# Editing an antibody Fv against a bacterial HicB-like antitoxin

The starting design was an antibody Fv of 230 residues, set against a bacterial protein containing a HicB-like antitoxin domain. All structures and binding outcomes described here were predicted by computation, and none was measured.

Target sequence: MKKLHFPIIVEIDEDGYYIVSCPVFSGCHSYGKTIEEALENIKEAIELCIEEEKTENVNKFVGFRELEIEVNA

Starting heavy and light chains: VH: QVQLVQSGAEVQKPGASVKVSCKASGYTRTVHEINWVRQATGQGLEWMGWMYLSVNLKGYAQKFQGRVTLTRNTSISTAYMELTSLRSEDTAVYYCATINRELKPPEEALQYWGQGTLVTVSS VL: DIQLTQSPSSLSASVGDSVTITCRASQGIRKNLAWYQQRPGKVPEVLIYAASKLQSGVPSRFSGSGSGTDFTLTISSLQPEDVATYYCQKTLVSPYTFGQGTRLEIK

Folding the sequences together gives this model.
């Protein structure tokens, strides 16, 4: 068994639901009422994407960055 | 409780475009992703694409990639499907549909359907 | 692309019969399959989600089974109101492909 790591984008909507997506795969997303629930729920979607997409790991993920931008309100 | 109400029937010529709206009303916080499905007369259901209302996530069936555009106006809980370069075989009833996100995920099925919008493409 | 193939394309049965409709996926989808009923002139309605879980309000004569690539919908004790077209659908990860449908008629 080999352990793989996947990037997850975590967002929260106006009703307080956490929306998660895995940008490595098209159509790979889930949600939950907590971050922990949302992360647990996306695992099966990721596993299915791996089983369906045998050669789609072309780009190497190197991380996320945050930039601070000053804007007028 | 939730209702999906679609815009009215359309008649278009080949080569034109059509834009169908789907407004969620009632208890709208159970709605999060809008799916679009079409059905030509006497034919089966054909999935076209999906879009979240709240975040920038969407996807299209390969058959429609390049001709379909999904957009939304979150402030009025409305999704839009635009199909371009219309052909006679695009004549169909177009549905919007969504899951009930108050159910335990991943309970994946389309529980709420709009009434359908007939789009007729004829010369 | 995952394809869903239903069998049979149509069938005719008598009230009280038990009928079985199958759905085969071209690749494994675990239990990520839904079944829908579309009565003539109506919008589709969910019967089964997660391959075997009955949607609230659906009569218990409907049942689903299967995992991986082979799935079945069973209607026991067929009723006149069960005249419809039945569809399976891949769920969870897009594309959310439908099967081609199975038309059920009463003799």
């Amino acid at each position: 068994m080999k352990k793989l790591h996947f990037p997850i984008i975590v967002e929260i909507d106006e009703d307080g639901y956490y929306i998660v997506s895995c940008p490595v795969f098209s159509g790979c997303h889930s949600y939950g009422k907590t971050i922990e629930e949302a992360l647990e729920n996306i695992k099966e979607a990721i596993e299915l994407c791996i089983e369906e997409e045998k050669t789609e790991n072309v780009n190497k993920f190197v991380g996320f960055r945050e930039l601070e931008i000053e804007v007028n309100a | 409780q939730v209702q999906l109400v679609q815009s009215g029937a359309e008649v278009q010529k080949p080569g034109a475009s059509v834009k169908v709206s789907c407004k969620a009303s009632g208890y709208t916080r159970t709605v999060h992703e809008i799916n679009w499905v079409r059905q030509a007369t006497g034919q089966g259901l054909e999935w076209m694409g999906w879009m979240y209302l709240s975040v920038n996530l969407k996807g299209y069936a390969q058959k429609f990639q390049g001709r379909v555009t999904l957009t939304r106006n979150t402030s009025i809980s409305t999704a839009y499907m635009e199909l371009t370069s219309l052909r006679s075989e695009d004549t169909a009833v177009y549905y919007c549909a969504t899951i009930n996100r108050e159910l335990k995920p991943p309970e994946e099925a389309l529980q709420y359907w709009g009434q359908g919008t007939l789009v007729t493409v004829s010369s | 692309d995952i394809q869903l193939t239903q069998s049979p394309s149509s069938l005719s049965a008598s009230v009280g019969d038990s009928v079985t409709i199958t759905c085969r996926a071209s690749q494994g989808i675990r239990k990520n399959l839904a079944w829908y009923q579309q009565r003539p002139g109506k919008v589709p309605e969910v019967l089964i989600y997660a391959a075997s879980k009955l949607q609230s309000g659906v009569p218990s004569r409907f049942s689903g089974s299967g995992s991986g690539t082979d799935f079945t919908l069973t209607i026991s004790s067929l009723q006149p109101e069960d005249v419809a077209t039945y569809y399976c659908q891949k769920t969870l990860v897009s594309p959310y492909t439908f099967g081609q449908g199975t038309r059920l008629e009463i003799k």

Numbering runs sequentially along each chain. Binder residues are marked heavy or light, and unmarked residues belong to the target.

In the starting model, the heavy chain covered the target's strands. CDR-H2 lay over Glu11, Ile19, Ser21 and His29, while CDR-H1 and CDR-H3 met Tyr31, with CDR-H3 also reaching Asp13, Asp15 and Tyr17. The light chain rested mainly on the helix from Glu44 to Glu52, and light Tyr96 hydrogen-bonded to His29. Each candidate was built on, and compared with, the best design so far, called the current lead.

## 1. Heavy V55F

Heavy V55F decreased predicted affinity. In CDR-H2, heavy Val55 had rested against Glu11 and Ile19 on the target's strands. The candidate could not be placed reliably, so its contacts are unknown, but a rigid aromatic ring may fit this spot poorly.

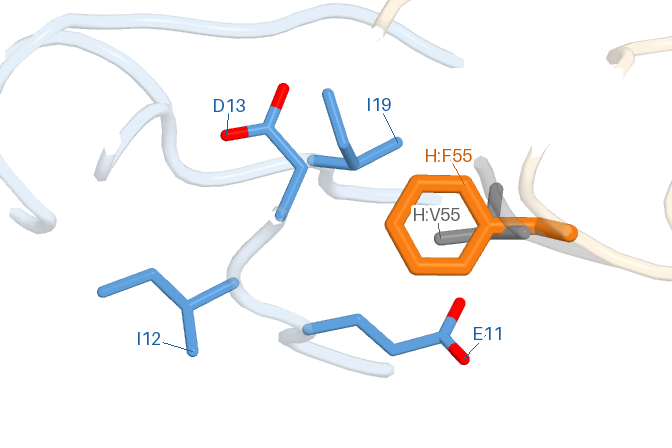
Heavy V55F beside target Glu11, Asp13 and Ile19, with the old side chain gray, the new one orange and target residues blue. These views use one predicted model apiece and draw its polar contacts as dashes; the text goes by what most predictions agree on, which may be fewer bonds.

## 2. Heavy Y52P

With heavy Y52P, predicted affinity fell sharply. Heavy Tyr52 of CDR-H2 had lain against Ile19 and His29 and hydrogen-bonded to the latter. No dependable binding mode emerged. Proline has little reach, lacks a hydroxyl and constrains the backbone, any of which could have contributed.

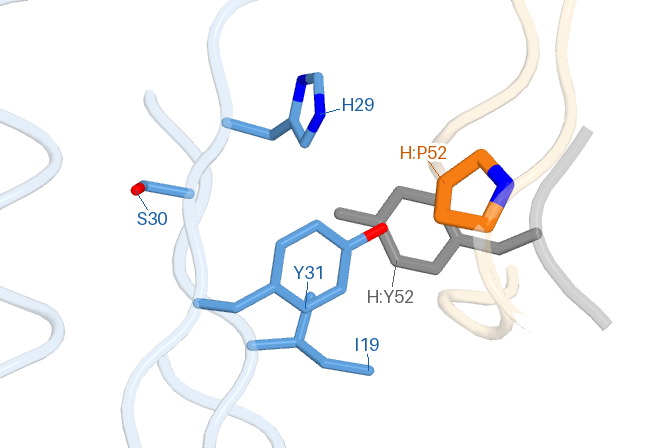
Heavy Y52P with target Ile19, His29 and Tyr31.

## 3. Heavy W50H + heavy Y52H + light K90N

Heavy W50H + heavy Y52H + light K90N produced a large decrease in predicted affinity. Both CDR-H2 aromatics had contacted His29, and light Lys90 in CDR-L3 had formed a salt bridge with Glu52. The candidate's placement was uncertain. Smaller rings and a lost charge may have weakened both parts of the interface, although no edit can be singled out.

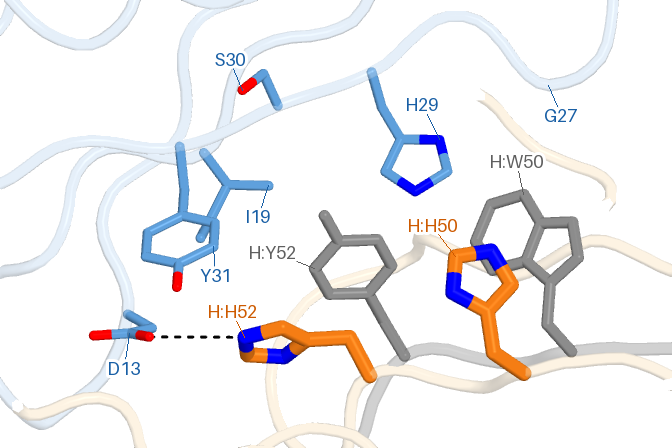
Heavy Y52H and heavy W50H near target Ile19, His29 and Tyr31.

## 4. Heavy S54I + light R30S + light V93I

Predicted affinity dropped steeply with heavy S54I + light R30S + light V93I. Heavy Ser54 had grazed Asp13. Light Arg30 had lain along Glu44 and Leu48, pairing with Glu47 and Glu51, and light Val93 had nestled among Ala45, Leu48 and Cys49. Crowding by either isoleucine is plausible, but without a trustworthy model the cause stayed open.

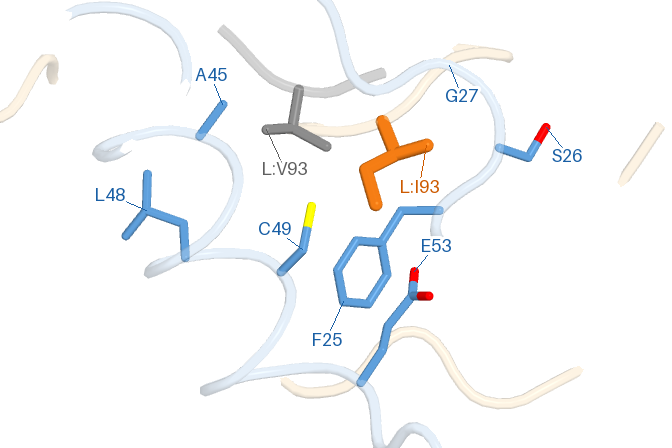
Light V93I among target Ala45, Leu48 and Cys49.

## 5. Heavy E102Q + heavy P105H + light R30S

Heavy E102Q + heavy P105H + light R30S left predicted affinity essentially unchanged. In CDR-H3, a hydrogen bond to Tyr17 and packing against Tyr31 both faded to glancing contacts. Light Ser30 made no consistent contact, and light Asn32 lost its hydrogen bond to Glu44, while heavy Pro106 gained contact with Asn41. The salt bridges of light Arg30 thus appeared dispensable.

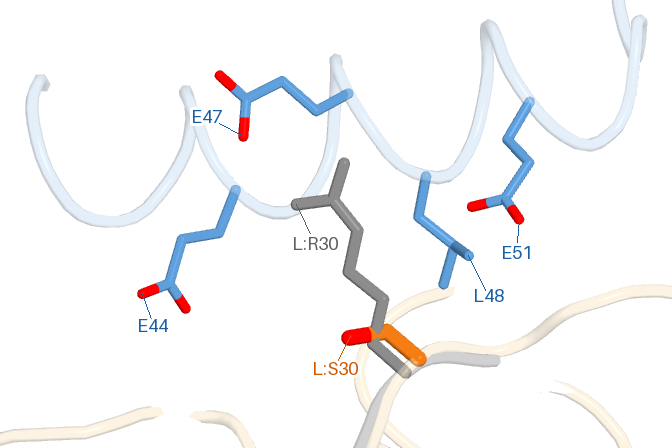
Light R30S opposite target Glu44, Glu47, Leu48 and Glu51.

## 6. Heavy S54L + heavy E102M + light G28N

A decrease in predicted affinity followed heavy S54L + heavy E102M + light G28N. Heavy Ser54 and light Gly28 had only skimmed Asp13 and Leu48, respectively, and heavy Glu102 had hydrogen-bonded to Tyr17. The complex was too uncertain to interpret. As in candidate 4, a hydrophobic residue at heavy 54, beside an acidic patch, accompanied a decline, though never as the sole edit.

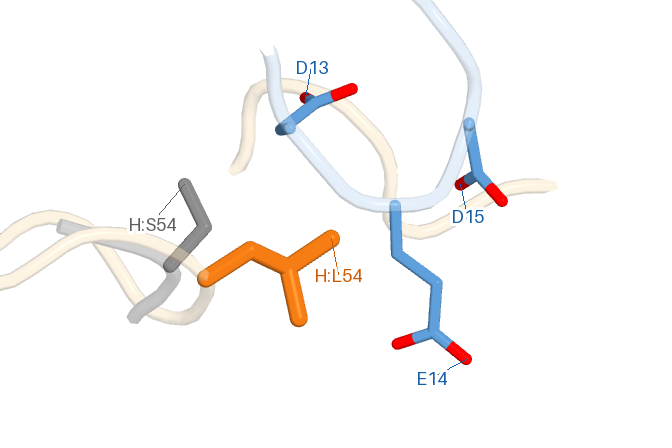
Heavy S54L near target Asp13, Glu14 and Asp15.

## 7. Heavy R29F

Heavy R29F made no appreciable difference to predicted affinity. Either side chain at this CDR-H1 position merely brushed Asp15 in a target loop, so there was probably little to lose. Elsewhere, heavy Pro106 settled against Tyr31 and Asn41 as heavy His32 left Tyr31.

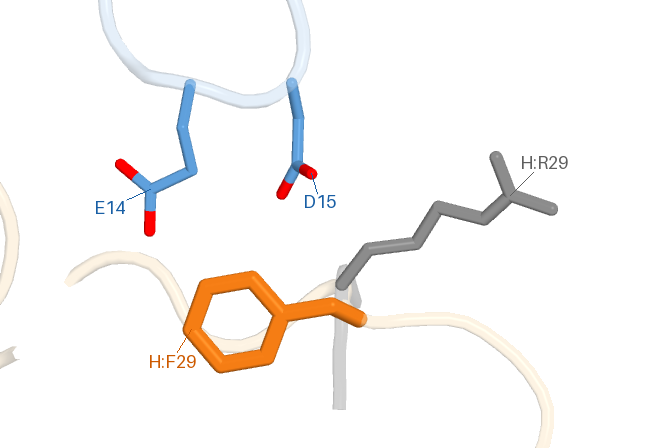
Heavy R29F near target Glu14 and Asp15.

## 8. Heavy H32W + heavy V55R + light S94L

Predicted affinity held steady with heavy H32W + heavy V55R + light S94L. Heavy Trp32 contacted Tyr31 as the histidine had. Heavy Arg55 gave up Ile19 but formed a salt bridge with Glu11 and a hydrogen bond to Ser21, so a long, flexible cation could be accommodated here. Light Leu94 moved against Gly27 and made a backbone hydrogen bond to Lys54.

Losses may have offset these gains: the heavy Tyr52 hydrogen bond to His29, heavy Leu57 against Ser21, and the light Lys90 salt bridge with Glu52.

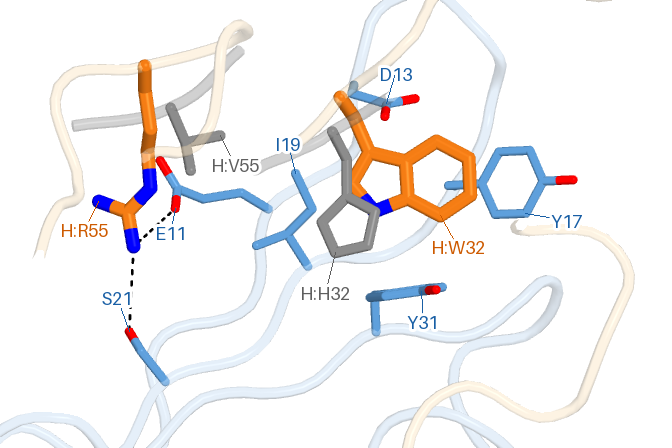
Heavy V55R and heavy H32W with target Glu11, Ile19, Ser21 and Tyr31.

## 9. Heavy R101P + light R30S + light S94A

Heavy R101P + light R30S + light S94A increased predicted affinity. Heavy Pro101 retained the arginine's contact with Tyr31 but lost Tyr17 and the salt bridges to Asp13 and Asp15. Light Ser30 only skimmed the helix. Light Ala94 formed a main-chain hydrogen bond with Gly27, which the serine had just grazed.

Heavy Glu102 now paired with Lys33, and light Asn32 and light Leu92 closed on Leu48, the former giving up its bond to Glu44. A stiffer CDR-H3 or closer seating on the helix might explain the gain, but the edits were not separated. All three were carried forward in the new lead.

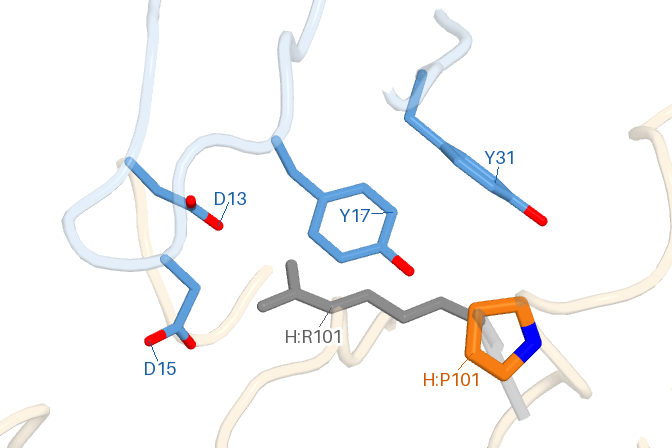
Heavy R101P with target Asp13, Asp15, Tyr17 and Tyr31.

## 10. Heavy Y52I

After heavy Y52I, predicted affinity stayed about level with the current lead. Isoleucine kept Ile19 and traded His29 for Tyr31. Heavy Glu33 picked up a hydrogen bond to His29, perhaps substituting for the lost hydroxyl. Heavy Leu57 left Ser21, and heavy Leu103 lost a backbone hydrogen bond to Tyr31.

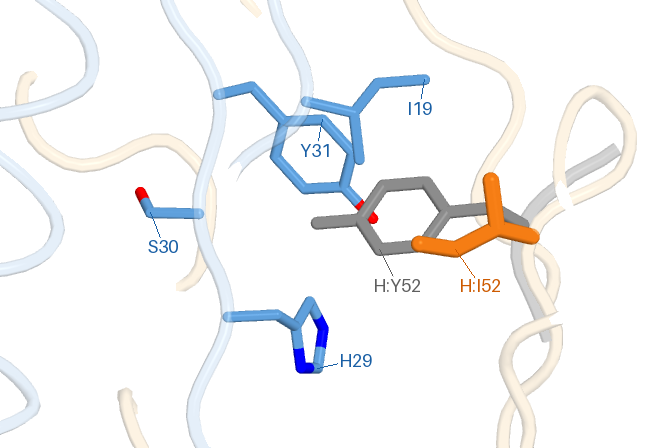
Heavy Y52I with target Ile19, His29 and Tyr31.

## 11. Heavy N100W

Heavy N100W had little effect on predicted affinity. Both asparagine and tryptophan made only marginal contact with Tyr31, suggesting that extra bulk at this CDR-H3 position found no surface to cover.

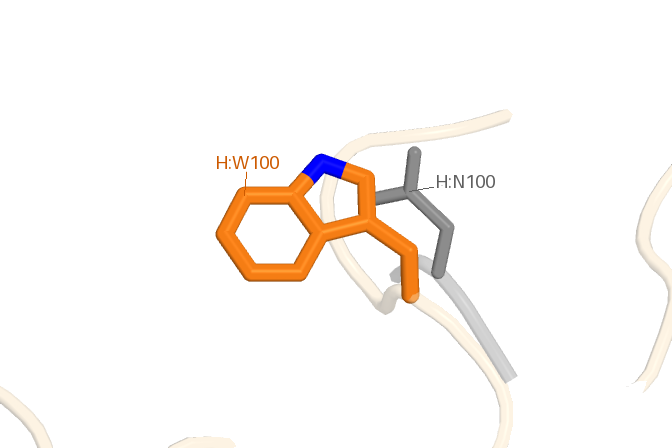
Heavy N100W, with no target residue close enough to be drawn.

## 12. Heavy E102D + light S30K + light N32L

No clear shift in predicted affinity came from heavy E102D + light S30K + light N32L. The shorter heavy Asp102 lost the salt bridge with Lys33. In CDR-L1, light Lys30 restored pairing with Glu47 and Glu51 and lay against Leu48, but light Leu32 and light Leu92 loosened from Leu48. Gains and losses may have cancelled.

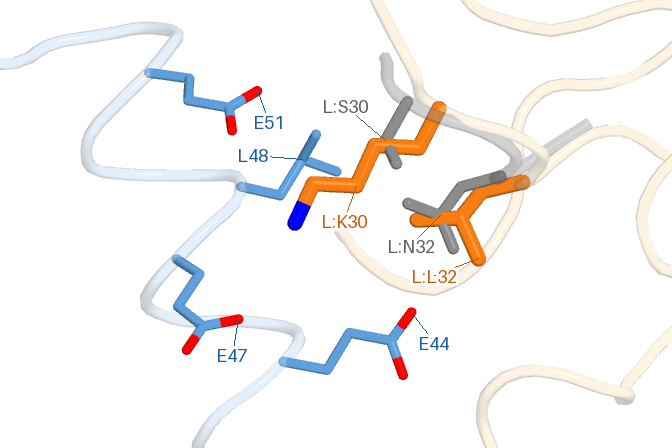
Light S30K and light N32L facing target Glu44, Glu47, Leu48 and Glu51.

## 13. Heavy E33L

Predicted affinity rose with heavy E33L. This CDR-H1 position lay against His29 both before and after, and the only other change was loss of the heavy Glu102 salt bridge with Lys33, so the contacts do not explain the gain. Leucine may cover the ring without the cost of burying a carboxylate. The edit joined the current lead.

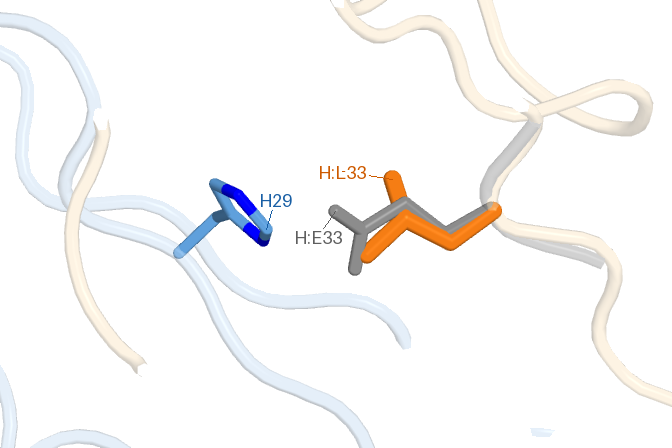
Heavy E33L against target His29.

## 14. Light T91S

Light T91S was neutral for predicted affinity. Threonine and serine alike sat at the fringe of Leu48, so the methyl group removed from CDR-L3 probably contributed little.

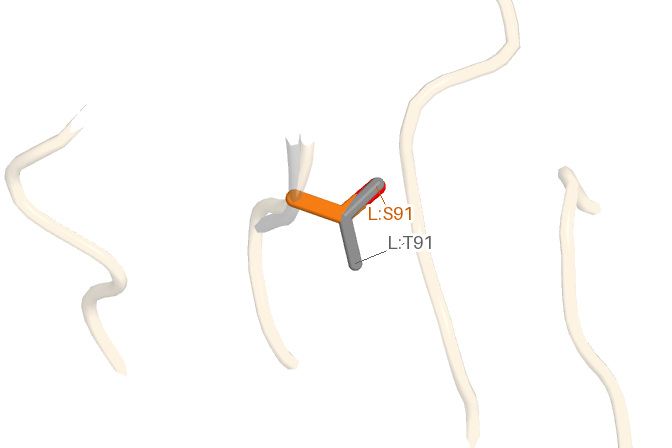
Light T91S, with no target residue within drawing range.

## 15. Heavy I99V + heavy P105L + light Y96F

Heavy I99V + heavy P105L + light Y96F lowered predicted affinity. The shorter heavy Val99 drew back from Tyr31, heavy Leu105 kept Tyr31 but lost Asn41, and light Phe96 could not hydrogen-bond to His29. Heavy Tyr52 gained contact with Tyr31, and heavy Glu102 paired with Lys33 again. These gains apparently did not compensate, though the decline cannot be assigned to one edit.

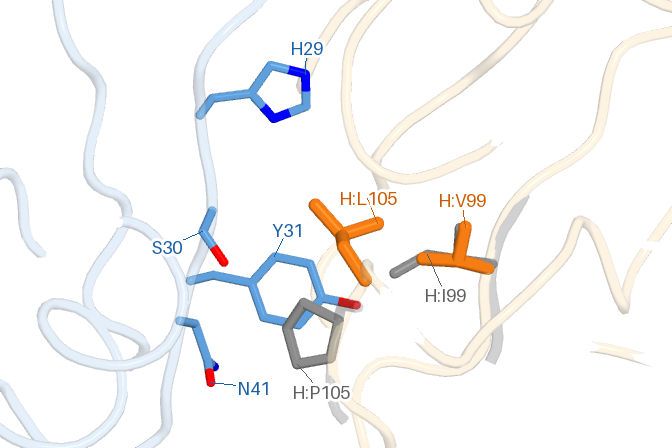
Heavy P105L and heavy I99V near target His29, Tyr31 and Asn41.

## 16. Heavy Y52F

Heavy Y52F brought a decrease in predicted affinity. The ring still covered Ile19 and His29, but its hydrogen bond was gone. Heavy Leu33 also slipped off His29, and heavy Arg29 lost a salt bridge with Asp15, although heavy Glu102 regained Lys33.

The hydroxyl probably mattered in this setting. When isoleucine was tolerated in candidate 10, heavy Glu33 had supplied a replacement bond, which heavy Leu33 could not do.

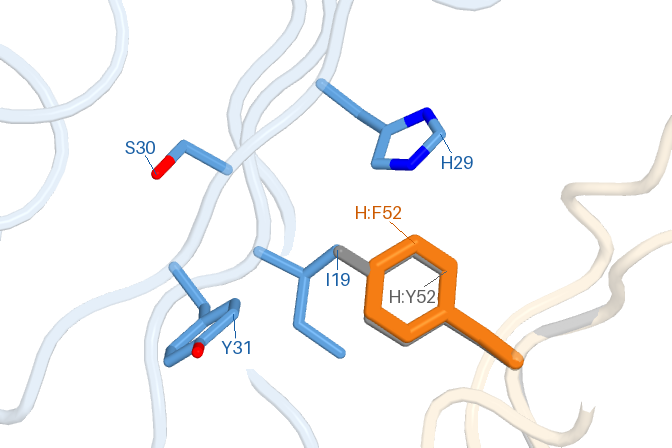
Heavy Y52F with target Ile19, His29 and Tyr31.

## 17. Heavy V31F

An increase in predicted affinity came with heavy V31F. Valine at this CDR-H1 position had contacted Tyr17 and Tyr31. Phenylalanine kept both, extended to Asp13 and Ile19, and made a backbone hydrogen bond to Asp15. Heavy Thr28 also met Asp15, while heavy Arg29 moved its salt bridge from Asp15 to Glu14 and gained a backbone hydrogen bond to Asp15.

The ring likely filled an aromatic, hydrophobic patch on the strands and helped seat CDR-H1 against the adjoining loop. The edit was carried forward.

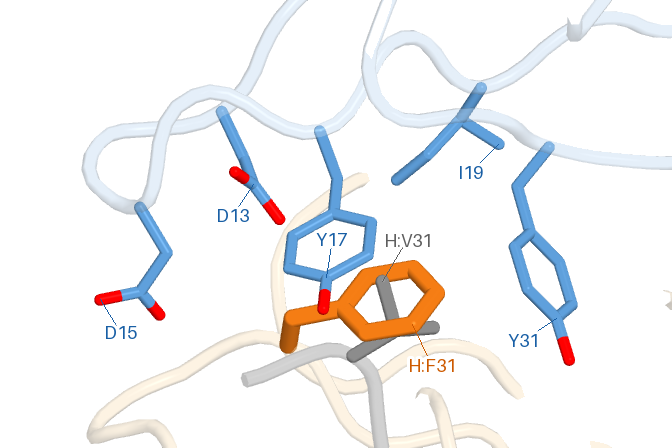
Heavy V31F among target Asp13, Asp15, Tyr17, Ile19 and Tyr31.

## 18. Heavy F31V + heavy P101R + heavy E102D

With heavy F31V + heavy P101R + heavy E102D, predicted affinity declined. Heavy Val31 retained only Asp13, and the recent contacts of heavy Thr28 and heavy Arg29 disappeared. Heavy Arg101 added Tyr31 and a salt bridge with Asp15 to the proline's contact with Tyr17, while heavy Asp102 lost Lys33. Given candidate 17, removing the phenylalanine probably accounted for at least part of the decrease.

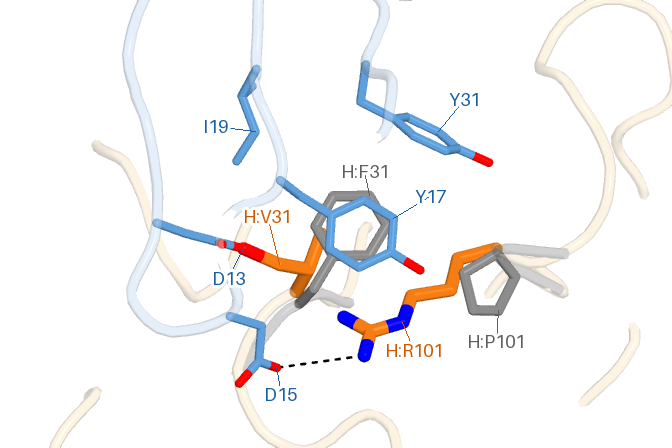
Heavy F31V and heavy P101R with target Asp15, Tyr17, Ile19 and Tyr31.

## The final design and what the predictions favor

Candidate 17 was the best overall, carrying heavy V31F + heavy E33L + heavy R101P + light R30S + light S94A. Its predicted affinity was far higher than that of the start, although the modelled interface was only moderately confident.

Final heavy and light chains: VH: QVQLVQSGAEVQKPGASVKVSCKASGYTRTFHLINWVRQATGQGLEWMGWMYLSVNLKGYAQKFQGRVTLTRNTSISTAYMELTSLRSEDTAVYYCATINPELKPPEEALQYWGQGTLVTVSS VL: DIQLTQSPSSLSASVGDSVTITCRASQGISKNLAWYQQRPGKVPEVLIYAASKLQSGVPSRFSGSGSGTDFTLTISSLQPEDVATYYCQKTLVAPYTFGQGTRLEIK

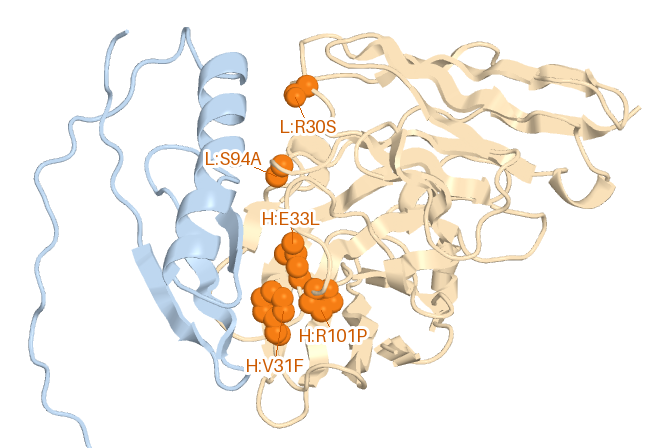
The final complex, with the target pale blue, the binder pale orange and side chains that differ from the start as orange spheres.

On the target's strands, the predictions favored an aromatic ring at heavy 31, spanning Tyr17, Ile19 and Tyr31, with CDR-H1 hydrogen-bonded to Asp15. Around His29 they favored leucine over glutamate at heavy 33 and, alongside that leucine, tyrosine at heavy 52. Heavy Trp50 and light Tyr96 completed this site, while heavy Ile99 and heavy Pro105 covered Tyr31, though none of these was tested alone.

On the helix, light Leu92 and light Val93 supplied aliphatic contact with Ala45 and Leu48, and light Lys90 paired with Glu52. Proline at heavy 101, serine at light 30 and alanine at light 94 were favored as a set. Despite the target's acidity, adding salt bridges did not reliably raise predicted affinity, nor did adding bulk at the fringe.

The predictions argued against phenylalanine at heavy 55, proline at heavy 52 and, more tentatively, large hydrophobic residues at heavy 54. They favored close nonpolar packing on the strands, with hydrogen-bond partners kept in place for His29.